The target is glutaredoxin from Candidatus Marinimicrobia.

Target sequence: MKEGLKREQNTKIDVKLFVTNLCPQCVIAIDRIDRIARNNKQIDVEIVNVSNGSAGAQQFEKLTDTPYFLIQEKYVVPGTSSENYILNALKTAGAIV

Starting nanobody, numbered sequentially along the chain: QVQLQESGGGLVQAGGSLRLSCAASGIAISTVTMAWYRQTPGKQRERIAIIYPDGSINYVDSVKGRFTISRDDAKNTMYLQMNSLIPEDTAVYYCNLYERVDGMGILFWGRGTQVTVSS

All structures and binding effects described here come from computation, not from measurement.

## Variant 1: Positions 58 and 103

N58R/G103D is predicted to strengthen binding. In the nanobody's CDR2, Asn58 has no steady contact, whereas Arg58 lies against the target's Phe60. In CDR3, Gly103 only grazes target residues Val76, Pro78 and Tyr85, while Asp103 packs against Pro78. Both longer side chains find surface to rest on, so either may contribute. This variant becomes the parent, the design on which further swaps are made.

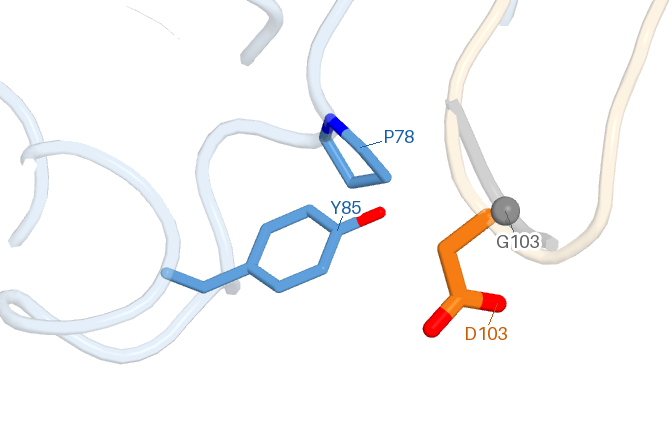
G103D near target Pro78 and Tyr85, with the old side chain gray, the new one orange and target residues blue. Dashes in these pictures mark polar contacts in a single prediction; a bond that most other predictions lack is treated as absent in the text.

## Variant 2: Positions 98 and 106

Y98T/I106V comes out far behind in the prediction. Both swaps shrink CDR3 side chains. Tyr98 rests on the target's Val76, but Thr98 merely brushes Leu63; Val106 keeps the packing against target Lys74 and Tyr75. The binder shifts, and its framework Arg47 loses a hydrogen bond to the backbone of target Lys62. Reduced packing is a plausible cause, though the swaps cannot be separated.

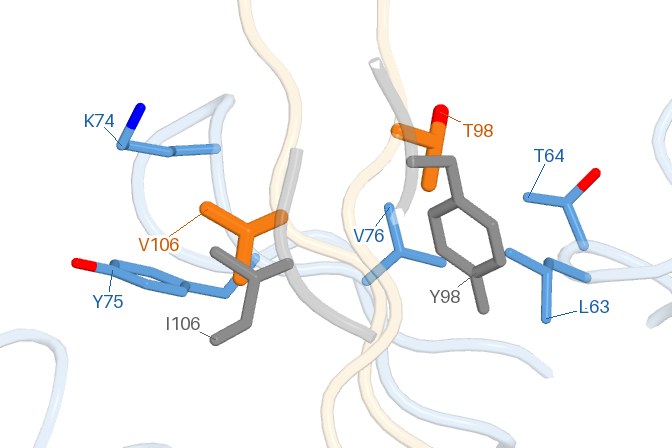
Y98T/I106V beside target Leu63, Lys74, Tyr75 and Val76.

## Variant 3: Position 103

D103Y is predicted to be harmful. The new CDR3 ring keeps the contact with target Pro78 and also packs against Tyr85, so the contacts do not explain the setback. Touching more of the target does not guarantee a better design, and Asp103 stays.

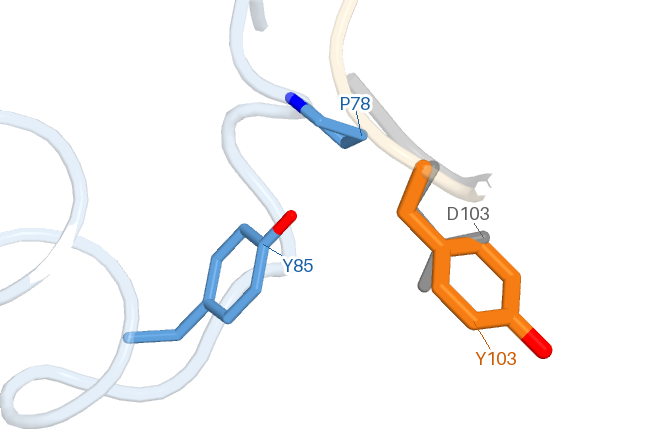
D103Y next to target Pro78 and Tyr85.

## Variant 4: Position 98

Y98R is predicted to be harmless, with no real gain. Arg98 trades packing on target Val76 for a hydrogen bond to the Leu63 backbone. The pose shifts: binder Arg47 lets go of target Phe60 and Lys62, while framework Gln44 settles against Phe60 and Glu61. Gains and losses appear to cancel, and the parent keeps Tyr98.

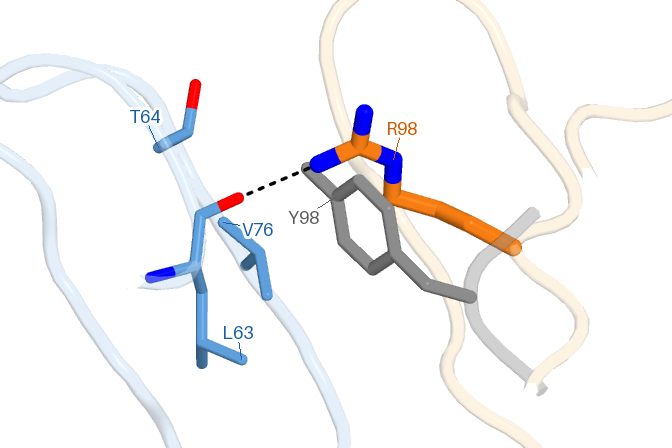
Y98R near target Leu63, Thr64 and Val76.

## Variant 5: Positions 106 and 107

I106D/L107F is predicted to weaken binding sharply, and the binder can no longer be placed reliably. In the parent, these CDR3 residues cover target Leu63, Lys74, Tyr75 and Val76, and Leu107 forms a backbone hydrogen bond with Lys74. A carboxylate may suit this packing surface poorly, or a rigid ring may crowd the backbone pairing. Neither swap is kept.

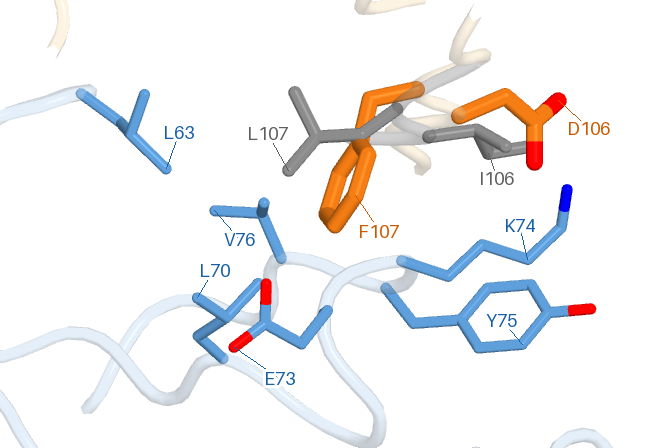
I106D/L107F laid onto the parent's pose, near target Leu63, Lys74, Tyr75 and Val76.

## Variant 6: Positions 50 and 107

The prediction puts I50M/L107Q behind the parent. In CDR2, Met50 loses the contact Ile50 makes with target Phe60. Gln107 still pairs with target Lys74 and adds a hydrogen bond to the Glu73 backbone, but no longer packs on Leu63 or Val76. Binder Trp109 loses its own bond to Glu73. Both swaps give up hydrophobic contact, which probably outweighs the gains.

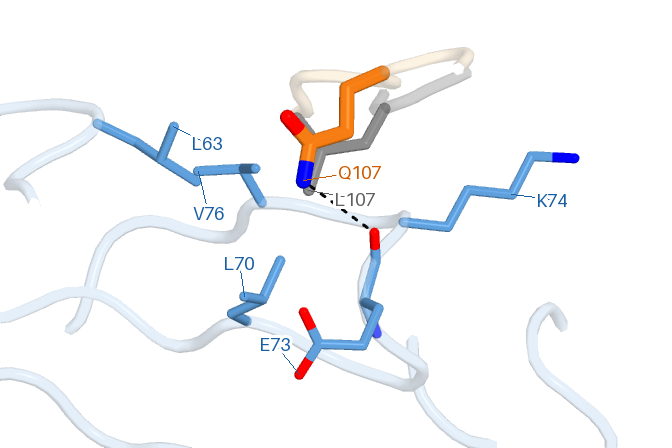
L107Q among target Leu63, Glu73, Lys74 and Val76.

## Variant 7: Positions 98 and 108

Y98N/F108L is predicted to weaken binding. Asn98 lacks the tyrosine's contact with target Val76, and Leu108, also in CDR3, loses a faint touch on Lys74. As the pose shifts, binder Arg47 and Ile50 both leave target Phe60. The smaller side chains seem to offer nothing in return, and the parent stands.

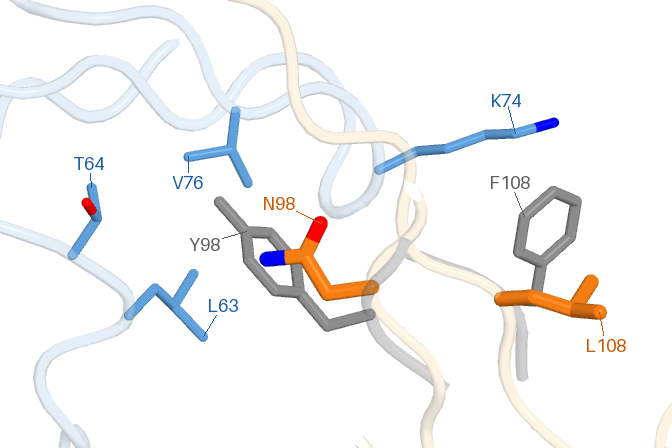
Y98N/F108L near target Leu63, Lys74 and Val76.

## Variant 8: Position 105

G105I is predicted to be helpful. Gly105 in CDR3 holds target Val76 only through a backbone hydrogen bond. Isoleucine keeps that bond and packs against Leu63 and Val76, probably filling hydrophobic space that glycine leaves empty. Its β-branched shape also suits an extended backbone.

The binder repositions as well. Its CDR1 residue Thr33 meets target Leu63, framework Tyr37 bonds to Gln59, and Arg47 moves from Phe60 and Lys62 to the Gln58 backbone. This variant is the new parent.

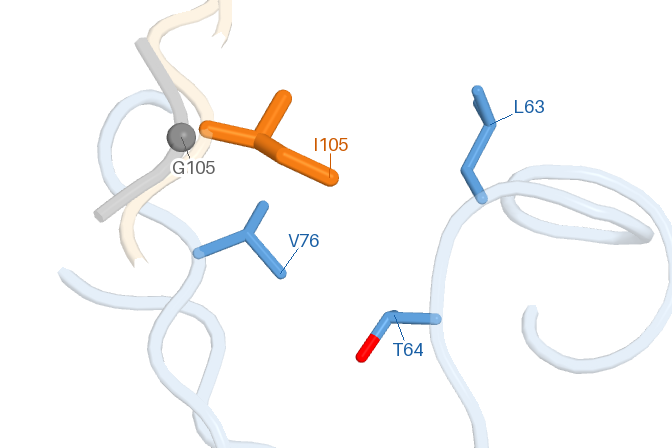
G105I beside target Leu63, Thr64 and Val76.

## Variant 9: Position 102

With D102T, the design falls far behind in the prediction and has no dependable pose. Asp102 hardly touches the target's Tyr85, so its contacts cannot account for so large an effect. It may help shape the CDR3 turn, and it is retained.

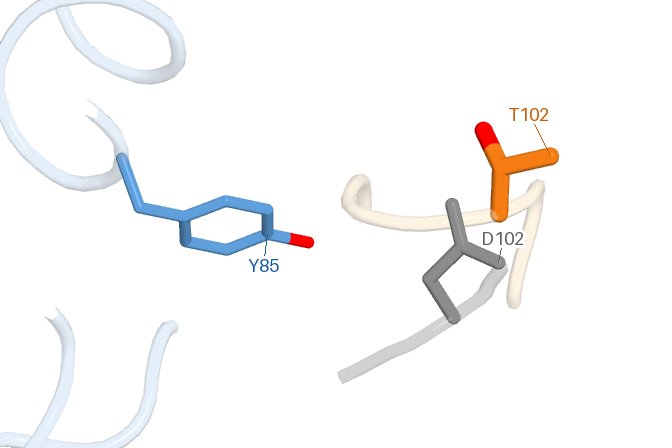
D102T laid onto the parent's pose, near target Tyr85.

## Variant 10: Position 107

L107I comes out ahead in the prediction. Like leucine, Ile107 packs against target Phe60, Lys74 and Val76 and keeps the backbone bonding to Lys74. Elsewhere, binder Arg47 gains a salt bridge with target Glu61, while Tyr37 loses its bond to Gln59. With the local contacts unchanged, the benefit may come from that salt bridge or from isoleucine's preference for a strand. The swap is carried forward.

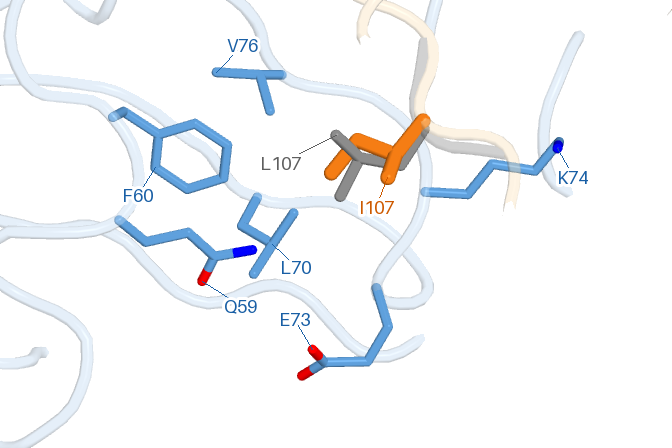
L107I among target Phe60, Lys74 and Val76.

## Variant 11: Positions 52 and 98

Y52P/Y98F is predicted to be harmful. Tyr52 in CDR2 hydrogen-bonds to the backbone of target Glu61 and packs on Lys62, and proline does neither. Phe98 preserves the packing that Tyr98 now makes on target Phe60 and Leu63. The contacts point toward position 52, though neither swap is tested alone. Both tyrosines stay.

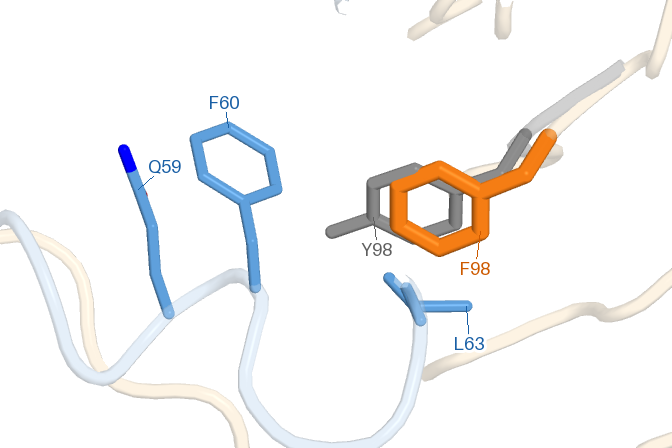
Y98F near target Gln59, Phe60 and Leu63.

## Variant 12: Positions 52 and 107

Predicted binding weakens greatly with Y52E/I107L. Glu52 loses the tyrosine's hold on target Glu61 and Lys62, and its negative charge may be unwelcome near Glu61. Leu107 stays paired with target Lys74 but no longer reaches Phe60, and binder Arg47 loses its salt bridge. Since leucine has already trailed isoleucine here, both swaps may contribute.

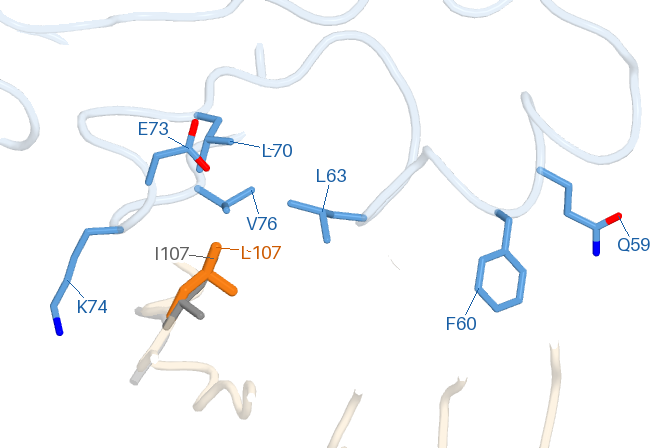
I107L among target Phe60, Lys74 and Val76.

## Variant 13: Position 107

I107K is predicted to be very harmful. Lys107 keeps the backbone pairing with target Lys74 and touches Leu63, but abandons Phe60 and Val76. Binder Thr33, Arg47 and Tyr52 also lose contacts. A positive charge probably fits badly on a hydrophobic patch beside another lysine, so Ile107 remains.

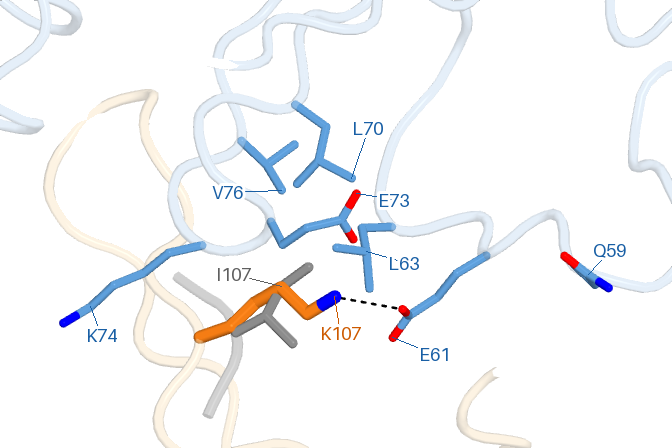
I107K near target Leu63, Lys74 and Val76.

## Variant 14: Positions 52 and 106

Y52W/I106Y lands far behind in the prediction, with no trustworthy placement on the target. Trp52 lacks the hydroxyl with which Tyr52 presumably bonds to target Glu61, and Tyr106 brings a broad ring to the spot where isoleucine meets Lys74 and Tyr75. Either could disturb the fit, and both are dropped.

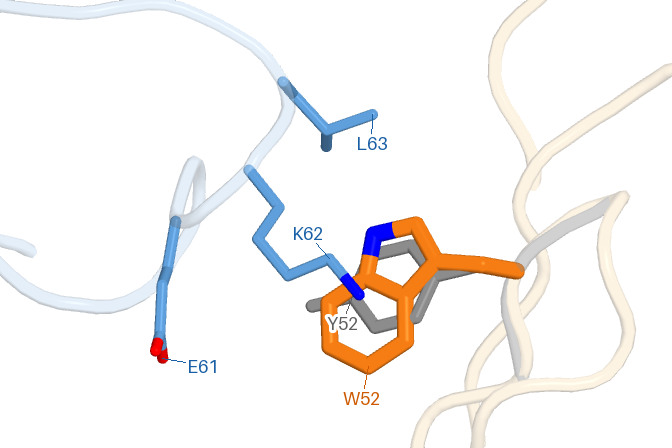
Y52W laid onto the parent's pose, near target Glu61, Lys62 and Leu63.

## Variant 15: Position 106

I106F is predicted to weaken binding severely, again leaving the pose uncertain. A ring at this CDR3 position is thus damaging on its own, and might explain the previous result too. Hydrophobicity is evidently not enough: the surface of target Lys74 and Tyr75 seems to suit isoleucine's branched shape, which the parent keeps.

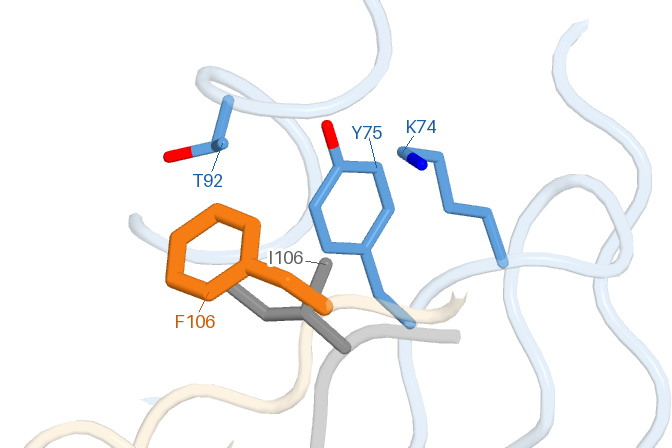
I106F laid onto the parent's pose, near target Lys74, Tyr75 and Thr92.

## Variant 16: Positions 58 and 98

R58K/Y98D comes out behind in the prediction. Arg58 by now forms a salt bridge with target Glu61, which the shorter Lys58 fails to keep. Asp98 gains a salt bridge with target Lys62 and still touches Leu63, but leaves Phe60. Binder Arg47 ends up near the like-charged Lys62, and Tyr52 loses its hydrogen bond. The new ion pair apparently cannot repay these losses, and the parent stands.

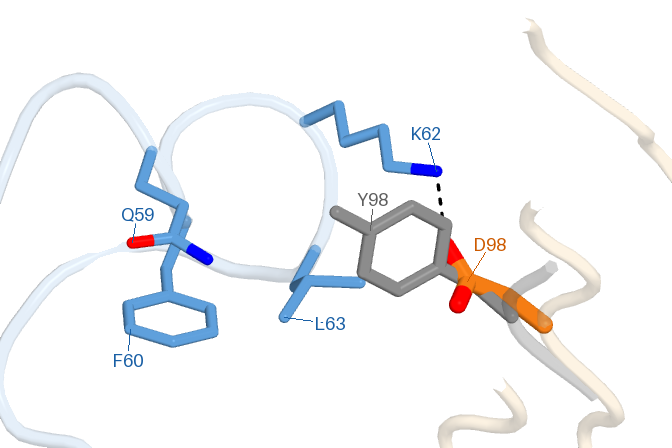
Y98D near target Phe60, Lys62 and Leu63.

## The resulting design

The best design is variant 10, carrying N58R/G103D/G105I/L107I. It comes out far ahead of the starting nanobody in the prediction, with a confidently modelled interface.

Final sequence: QVQLQESGGGLVQAGGSLRLSCAASGIAISTVTMAWYRQTPGKQRERIAIIYPDGSIRYVDSVKGRFTISRDDAKNTMYLQMNSLIPEDTAVYYCNLYERVDDMIIIFWGRGTQVTVSS

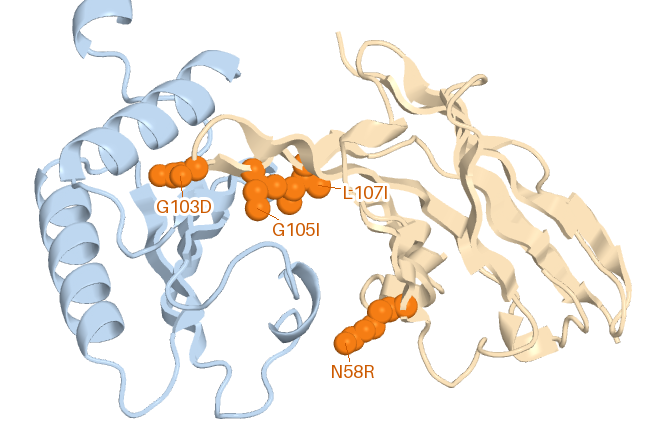
The final complex, with the target pale blue, the binder pale orange and side chains that differ from the start as orange spheres.

## What this target wants

The predictions favor a CDR3 that pairs its backbone with the target's strand at Lys74 and Val76 and covers the surrounding hydrophobic surface. Isoleucine is the best residue tried at binder positions 105, 106 and 107, which together pack on target Phe60, Leu63, Lys74, Tyr75 and Val76. Binder Met104 extends the contact to target Val77 and Ala89. Aspartate is preferred to threonine at 102 and to tyrosine at 103, for reasons the contacts leave open.

At the target's loop around Glu61, the predictions favor positive and hydrogen-bonding partners: binder Arg47 and Arg58 form salt bridges with Glu61, and Tyr52 bonds to its backbone. Binder Tyr98 covers target Phe60 and Leu63, although arginine is tolerated there in an earlier parent.

The clearest things to avoid are a ring at 106, a positive charge at 107 and threonine at 102. Replacing Tyr52 or putting a small polar residue at 98 also looks unfavorable, though that evidence comes only from paired swaps.